Biochemist: The target is a DUF2442 domain-containing protein from Nitrospira, possibly just one domain of it: MVTNEPRISTIEVSDETITAQLTDGRKISVPLVWSWRLTNATPEQRKNFQIIGNGHGVHWPDVDEDISAIGMLEGLPARPVKHPV

The starting antibody Fv, numbered sequentially along each chain, is: VH: EVQLQESGPSLVKPSQTLSLTCSVTGDSSKIKFWSWIRKFPGNKLEYMGYIHILDITGYHPSLKSRISITRDTSKNQYYLQLNSVTTEDTATYYCASLQQNVWGAGTTVTVSS VL: DIVLTQSPATLSVTPGDSVSLSCRASQSVLNQLHWYQQKSHESPRLLIKYASTLESGIPSRFSGSGSGTDFTLSINSVETEDFGMYFCQQGYDPNVTFGGGTKLEIK

This is the structural model for those sequences.
């Protein structure tokens, strides 16, 4: 099924950013610190991801983190909105 | 290599505000989160909270109403303010980057009349 | 809050003994459990990260195991410099918590 919705083909987690390569050729980066769990993950844990929802999202099982393609485009964190503590 | 050092008063009166400074020297480019942790008499550790590179803070729920963590990147410093202290805030205070495993030496603060 | 319960509270041993310290989490923290040593008048010293990875510069007599909710720090053949406090710390949640500590003391 082909849709206009963004789909992630691969993802890379660096020391600074989370970067998604989209199937339509776009590349989207968000700051790593948006994800406490990916920030605190090892390089090996950051590399162990699963593309889910036919490219609509990514799951990292080792740290229990999820990020959606739409969330990256709209600038929304994968988890519930901000912790105003 | 990076180093953290706490500074501030060693004695604060009840009801006053405790203000501490953490000075960061060396290569701090890998630090993403700046934290404050305290150790009470009796050897109990409490994570007080953090500020990160985008200036979002997260605080311990029991401190949320009276804590503030801020930073000044031009001075390479970050700060703790704890309002309305009581004798129960007597502790050794540490600044730290947990992700980089860097801790200051700690500064002991006594809250007493 | 994720509560970390350490046991025993105090462990009295003779140098040369091998010991195990327990940390139990109130919910799964995956492998985001770390072990620290703290001696009097010193900052906490990281020993084990991610449940089982030895921190650089830490003697190999220290080891860690466990995942999820049940974790163990082991010291094989305790040396005199090992006496002090030991804390576990979870980093799974941004509301970071420490265990109550285990005091390792000379018998």
């Amino acid at each position: 099924m082909v849709t206009n919705e963004p789909r992630i083909s691969t993802i890379e987690v660096s020391d600074e950013t989370i970067t998604a390569q989209l199937t339509d050729g776009r590349k989207i980066s968000v700051p790593l610190v948006w994800s406490w769990r990916l920030t605190n993950a090892t390089p090996e844990q950051r590399k162990n991801f699963q593309i889910i929802g036919n490219g609509h999202g990514v799951h990292w099982p080792d740290v229990d983190e999820d990020i959606s393609a739409i969330g990256m485009l709209e600038g929304l964190p994968a988890r519930p909105v901000k912790h105003p503590v | 290599e990076v180093q953290l050092q706490e500074s501030g008063p060693s004695l604060v009166k009840p009801s006053q505000t405790l203000s501490l400074t953490c000075s960061v020297t060396g290569d701090s480019s890998k630090i993403k989160f700046w934290s404050w942790i305290r150790k009470f008499p009796g050897n109990k550790l409490e994570y007080m909270g953090y500020i990160h590179i985008l200036d979002i803070t997260g605080y311990h729920p029991s401190l949320k109403s009276r804590i503030s963590i801020t930073r000044d990147t031009s001075k390479n410093q970050y700060y703790l303010q704890l309002n309305s202290v009581t004798t129960e805030d007597t502790a050794t205070y540490y600044c730290a980057s947990l992700q980089q495993n860097v801790w200051g030496a700690g500064t002991t603060v006594t809250v007493s009349s | 809050d994720i509560v970390l319960t350490q046991s025993p509270a105090t462990l009295s041993v003779t140098p040369g003994d091998s010991v195990s310290l327990s940390c139990r989490a109130s919910q799964s923290v995956l492998n985001q459990l770390h072990w620290y040593q703290q001696k009097s008048h010193e900052s906490p010293r990281l020993l084990i990260k991610y449940a089982s990875t030895l921190e650089s510069g830490i003697p190999s007599r220290f080891s860690g195991s466990g995942s999820g909710t049940d974790f163990t720090l082991s010291i094989n053949s305790v040396e005199t410099e090992d006496f002090g406090m030991y804390f576990c710390q979870q980093g799974y949640d941004p509301n970071v918590t420490f265990g109550g500590g285990t005091k390792l003391e000379i018998k």

Structural biologist: All structures and binding changes here are computational predictions, with no measurement to confirm them.

Biochemist: The first round puts aspartate in place of light-chain Leu30, in CDR-L1. What happens?

Structural biologist: Predicted binding is far weaker. Leucine rests against the target's Val63 and Asp64, whereas the variant has no reliable docked position. Aspartate probably loses nonpolar contact while bringing negative charge to an acidic loop.

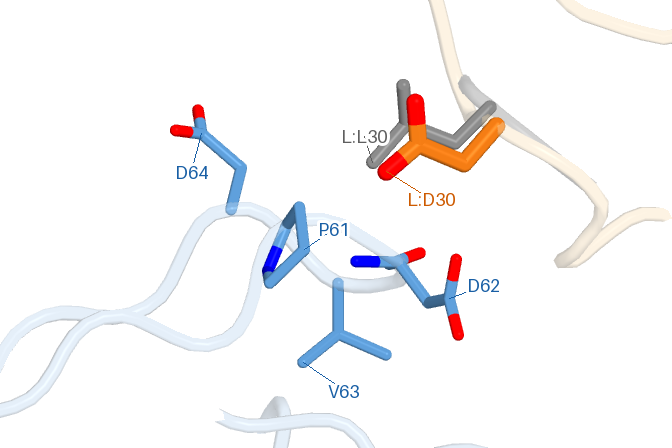
Aspartate in place of light-chain Leu30, overlaid on the earlier pose near target Val63 and Asp64, with the old side chain gray, the new one orange and target residues blue. Only one of the repeated predictions is pictured each time, with dashes for its possible hydrogen bonds; only those that persist from model to model count as bonds in the text.

Biochemist: What about leucine in place of heavy-chain Tyr59, with glutamate in place of light-chain Gly91?

Structural biologist: The predicted effect is strongly negative, and the pose becomes uncertain. Tyr59, in CDR-H2, has no lasting target contact, but Gly91, in CDR-L3, hydrogen-bonds through its backbone to target Trp36. A charge may be hard to bury there, though either replacement could be responsible.

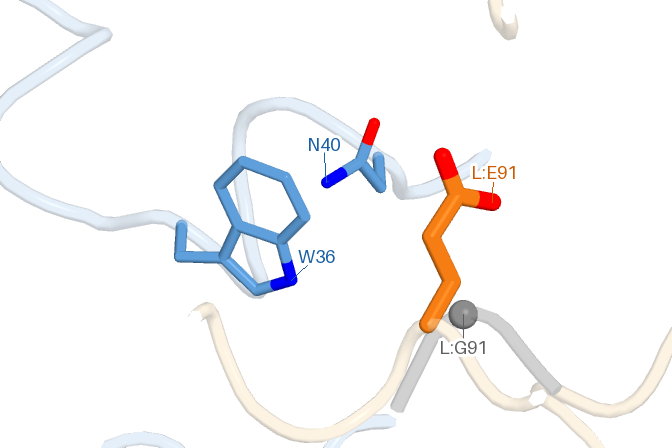
Glutamate in place of light-chain Gly91, with target Trp36 and Asn40.

Biochemist: And tyrosine in place of heavy-chain Gly58, plus aspartate in place of light-chain Asn31?

Structural biologist: Again predicted binding is much weaker, without a trustworthy pose. Gly58, in CDR-H2, makes no steady contact, while Asn31, in CDR-L1, hydrogen-bonds to target Gln45. Aspartate cannot donate hydrogen bonds as asparagine can, and tyrosine needs far more room than glycine, but their effects cannot be separated.

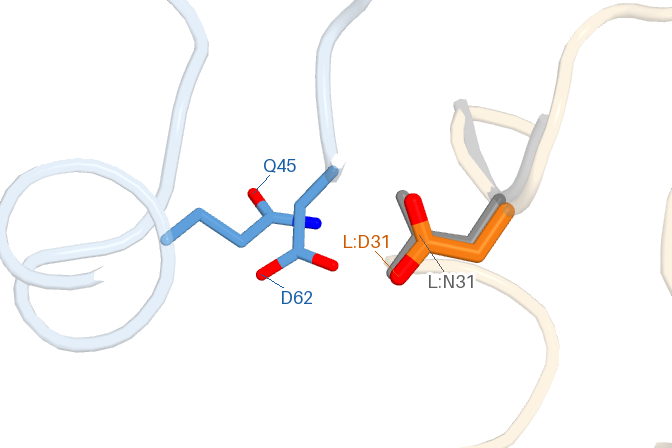
Aspartate in place of light-chain Asn31, overlaid on the earlier pose near target Gln45 and Asp62.

Biochemist: How does lysine fare in place of light-chain Tyr50?

Structural biologist: It has a large negative predicted effect. This CDR-L2 tyrosine hydrogen-bonds to the backbone of target Asn40 and lies against Thr42. With lysine no convincing complex emerges, perhaps because a flexible chain replaces a rigid packing surface.

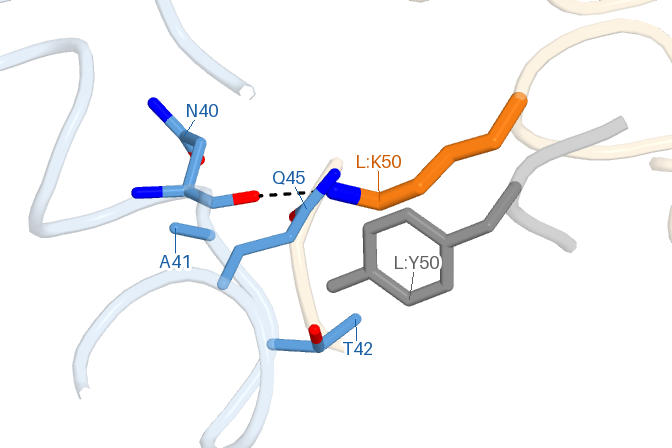
Lysine in place of light-chain Tyr50, with target Asn40 and Thr42.

Biochemist: Next comes asparagine in place of heavy-chain His52, with lysine in place of light-chain Tyr92.

Structural biologist: Predicted binding is stronger, and this becomes the parent sequence. In CDR-H2, histidine packs against target Val33, which asparagine only grazes. In CDR-L3, tyrosine hydrogen-bonds to target Arg37 and Asp64, whereas lysine lies against Arg37 despite their like charges. Heavy-chain Lys32 trades its salt bridge with target Glu16 for a hydrogen bond to the Asp15 backbone. These contacts do not explain the gain, and neither replacement can be credited alone.

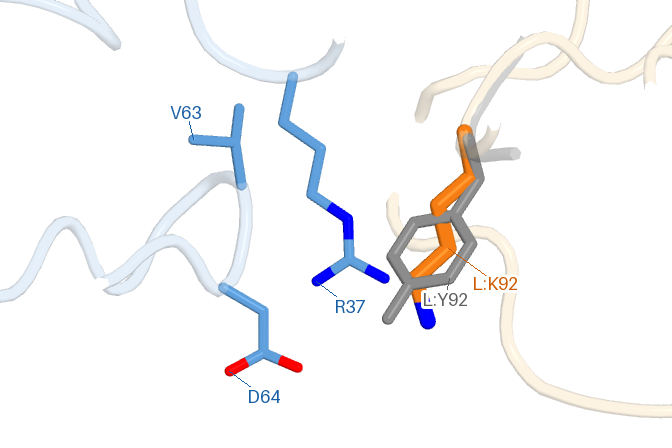
Lysine in place of light-chain Tyr92, with target Arg37 and Asp64.

Biochemist: On that parent sequence, what does glutamine do in place of light-chain Leu30?

Structural biologist: The predicted effect is negative. Glutamine keeps leucine's contact with target Val63 and adds hydrogen bonds to the Pro61 and Asp62 backbone. Those bonds may not repay the cost of stripping water from a polar group.

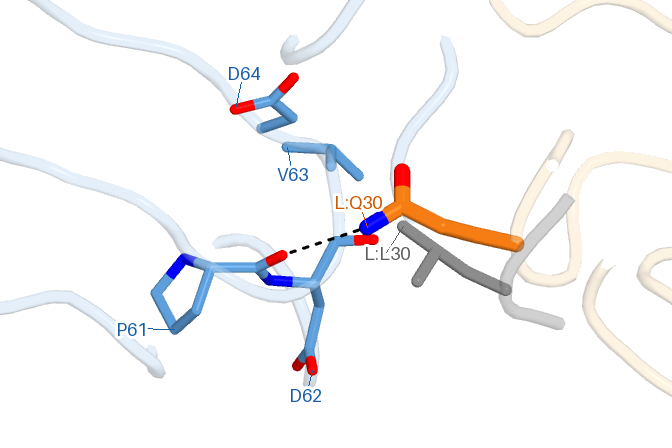
Glutamine in place of light-chain Leu30, with target Pro61, Asp62 and Val63.

Biochemist: Suppose the light chain takes alanine in place of Tyr50 and tyrosine in place of Asp93.

Structural biologist: Predicted binding is far weaker. Alanine loses the tyrosine's contacts with target Asn40 and Thr42. At position 93, in CDR-L3, a salt bridge with target Arg37 gives way to simple packing. The antibody also shifts, and light-chain Asn31 loses its hydrogen bond to Gln45. Both replacements plausibly contribute.

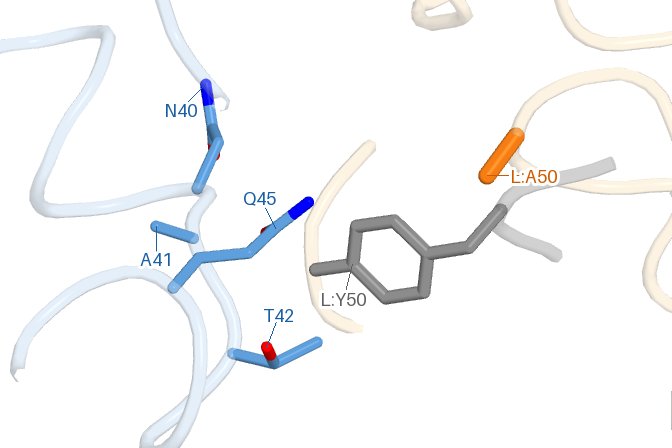
Alanine in place of light-chain Tyr50, with target Asn40, Thr42 and Gln45.

Biochemist: What follows from arginine in place of heavy-chain Leu54, in CDR-H2?

Structural biologist: A strongly negative predicted effect. Both side chains pack against target Pro31 and Val33, so the contacts alone do not account for it. My inference is that this nonpolar patch suits leucine and offers nothing to offset arginine's charge.

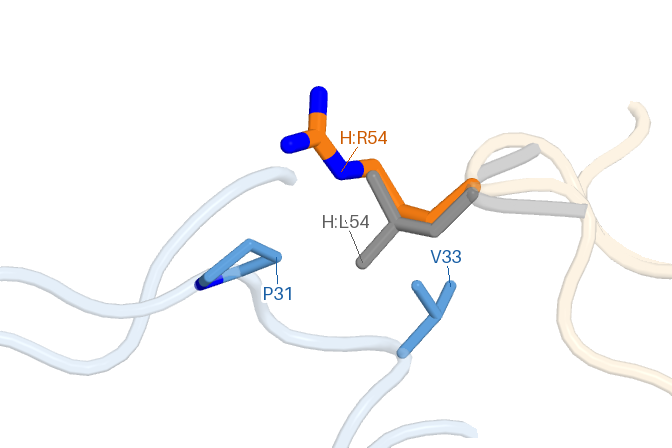
Arginine in place of heavy-chain Leu54 near target Pro31 and Val33, with the old binder overlaid on the new pose.

Biochemist: And lysine in place of light-chain Tyr50 again, now on the current parent sequence?

Structural biologist: Predicted binding is weaker. This time lysine reproduces tyrosine's hydrogen bond to the target Asn40 backbone and its contact with Thr42, but light-chain Asn31 lets go of Gln45. The ring may help hold neighboring contacts in position, which would also fit the alanine variant.

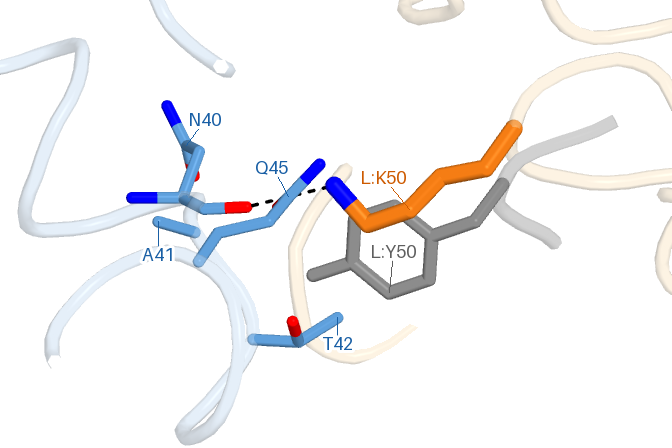
Lysine in place of light-chain Tyr50, with target Asn40, Thr42 and Gln45.

Biochemist: What does phenylalanine do in place of light-chain Gly91?

Structural biologist: The predicted effect is positive, giving a new parent sequence. The backbone hydrogen bond to target Trp36 remains, and the ring adds packing against Asn40, although heavy-chain Lys32 loses its bond to the Asp15 backbone. Glycine apparently leaves space that an uncharged ring can fill, so size alone is unlikely to explain the earlier glutamate result.

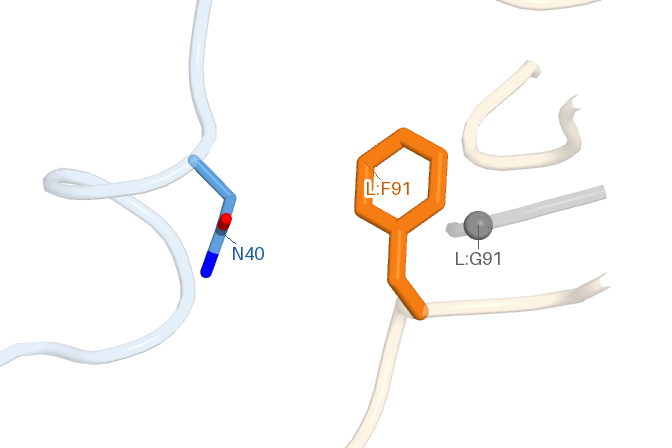
Phenylalanine in place of light-chain Gly91, with target Asn40.

Biochemist: Then phenylalanine in place of light-chain Lys92?

Structural biologist: Predicted binding is essentially unchanged, so lysine stays. In this parent sequence it sits near the positive target Arg37 and forms a salt bridge with Asp64. Phenylalanine packs against both, while light-chain Asp93 loses its salt bridge with Arg37. Better packing and relief from repulsion may roughly balance the lost charge pairing.

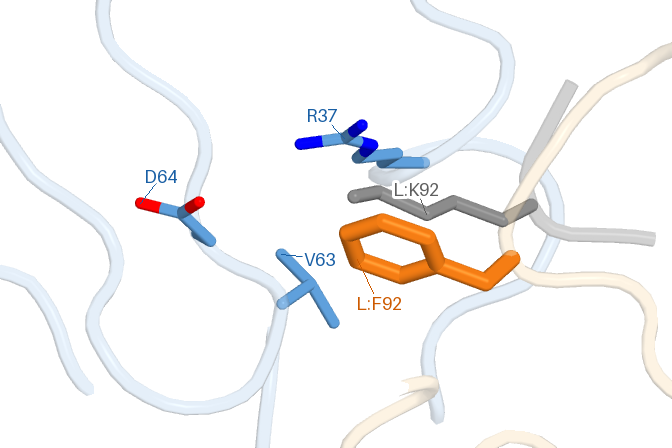
Phenylalanine in place of light-chain Lys92, with target Arg37 and Asp64.

Biochemist: How about glutamate in place of light-chain Leu30?

Structural biologist: That gives weaker predicted binding. Leucine's contact with target Val63 is exchanged for one with Asp62, and the new carboxylate lies near Asp64. Heavy-chain Lys32 gains a hydrogen bond to the Asp15 backbone, and light-chain Gln32 gains one to Gln45, but lost nonpolar packing and repulsion seem to outweigh them.

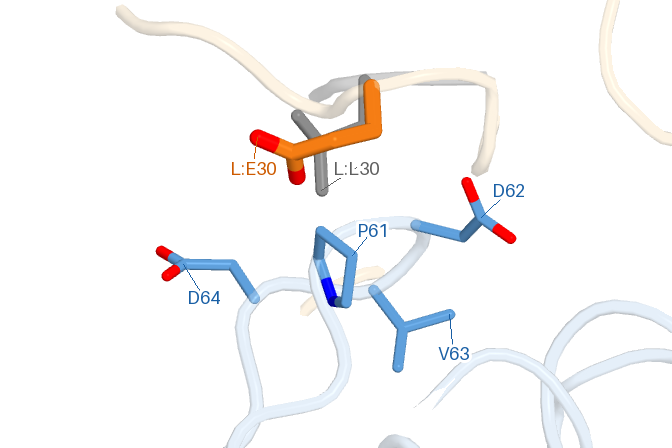
Glutamate in place of light-chain Leu30, with target Asp62, Val63 and Asp64.

Biochemist: And glutamate in place of light-chain Asp93?

Structural biologist: The predicted effect is about neutral, and aspartate is retained. Either acid forms the salt bridge with target Arg37, suggesting that charge matters more here than length.

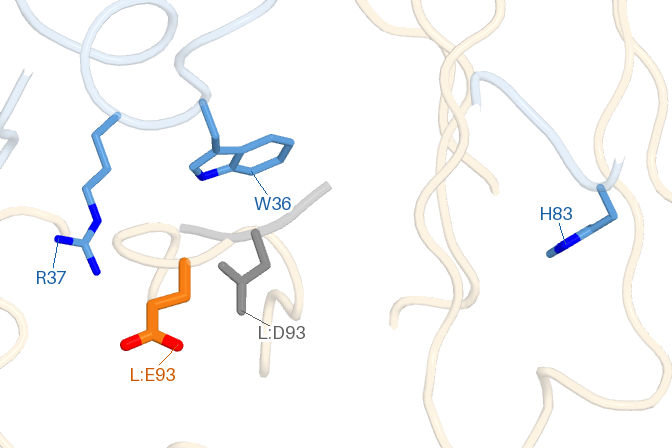
Glutamate in place of light-chain Asp93, with target Trp36 and Arg37.

Biochemist: What if the light chain has histidine in place of Leu30 and isoleucine in place of Pro94?

Structural biologist: Together they have a negative predicted effect. Histidine gives up target Val63 and merely brushes Pro61, Asp62 and Asp64. Isoleucine, in CDR-L3, packs against Trp36 as proline does. Light-chain Asp93 gains a backbone hydrogen bond to that tryptophan, but heavy-chain Tyr50 loses contact with it. Losing leucine fits earlier rounds, though isoleucine may share the cost.

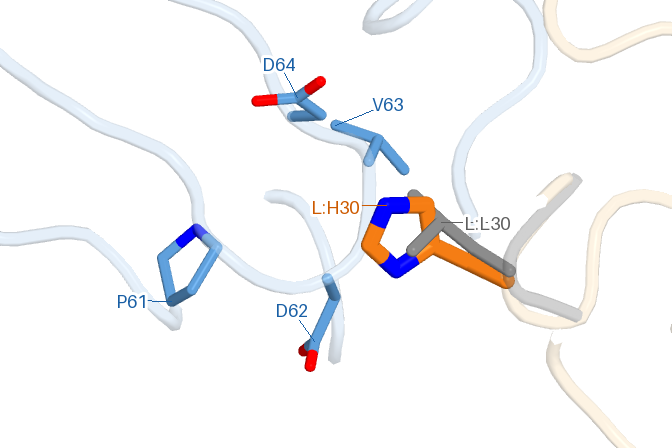
Histidine in place of light-chain Leu30, with target Pro61, Asp62, Val63 and Asp64.

Biochemist: Now take arginine in place of heavy-chain Gln99, with threonine in place of light-chain Asn31.

Structural biologist: Predicted binding is stronger, and the pair enters the parent sequence. Glutamine, in CDR-H3, hydrogen-bonds to and packs against target Asn40. Arginine instead forms a salt bridge with Asp15, contacts Thr39 and hydrogen-bonds to its backbone, though it also approaches the positive Arg46. Threonine preserves the bond to Gln45. Heavy-chain Lys32 gains the Asp15 backbone bond and packing against Asp15 and Thr39, while heavy-chain Phe33 leaves Val33. The new contacts around Asp15 could explain the gain, but neither replacement is tested alone.

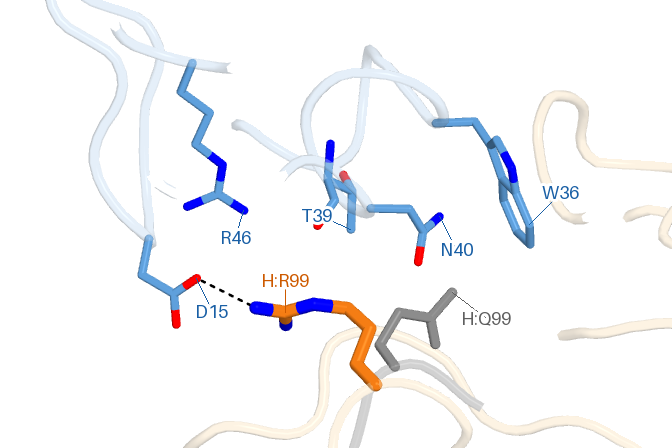
Arginine in place of heavy-chain Gln99, with target Asp15, Thr39, Asn40 and Arg46.

Biochemist: What about glycine in place of light-chain Leu30, with aspartate in place of light-chain Lys92?

Structural biologist: The predicted effect is strongly negative. Glycine loses target Val63. Aspartate replaces lysine's repulsion of Arg37 with a salt bridge and a backbone hydrogen bond, and light-chain Gln32 bonds to the Asn40 backbone. However, light-chain Asp93 loses its own bridge to Arg37, and heavy-chain Arg99 and Lys32 lose their bridge and packing, respectively, with Asp15. The new charge pair seems to displace an existing one, though the missing leucine could matter as much.

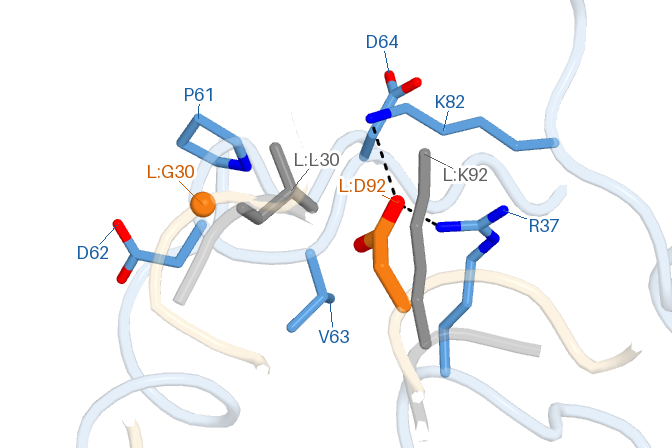
Aspartate in place of light-chain Lys92 and glycine in place of light-chain Leu30, with target Arg37, Val63 and Asp64.

Biochemist: Which design comes out best overall?

Structural biologist: The one carrying heavy-chain Asn52 and Arg99 with light-chain Thr31, Phe91 and Lys92. Its predicted binding is far stronger than the starting antibody's, and its interface is confidently modelled: VH: EVQLQESGPSLVKPSQTLSLTCSVTGDSSKIKFWSWIRKFPGNKLEYMGYINILDITGYHPSLKSRISITRDTSKNQYYLQLNSVTTEDTATYYCASLRQNVWGAGTTVTVSS VL: DIVLTQSPATLSVTPGDSVSLSCRASQSVLTQLHWYQQKSHESPRLLIKYASTLESGIPSRFSGSGSGTDFTLSINSVETEDFGMYFCQQFKDPNVTFGGGTKLEIK

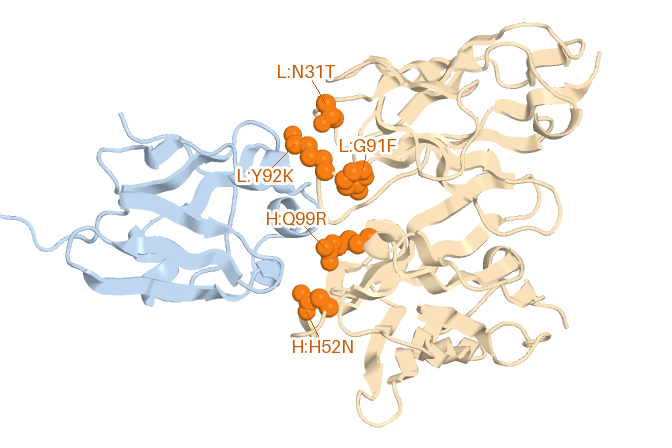
The whole final complex, with the target pale blue, the binder pale orange and side chains that differ from the start as orange spheres.

Biochemist: So what does this target want from a binder?

Structural biologist: The predictions favor aromatic and nonpolar packing with polar contacts around it. Target Trp36 is surrounded by heavy-chain Phe33 and Tyr50 and light-chain Pro94 and Val96. Light-chain Phe91 adds a ring against Asn40, and light-chain Tyr50 spans the Asn40 backbone and Thr42. Leucine is preferred at light-chain 30, against Val63, and at heavy-chain 54, against Pro31 and Val33.

Among polar contacts, they favor either acid at light-chain 93 for Arg37 and a neutral hydrogen-bonding residue at light-chain 31 for Gln45. Heavy-chain Arg99 and Lys32 engage Asp15, although arginine's benefit is seen only in a paired replacement. Light-chain 92 accepts lysine or phenylalanine.

They argue against polar or acidic residues at light-chain 30, arginine at heavy-chain 54 and losing the ring at light-chain 50. Acids at light-chain 31, 91 and 92 are also suspect, on evidence from paired replacements only. An added hydrogen bond or salt bridge deserves caution whenever it costs existing packing or charge pairing.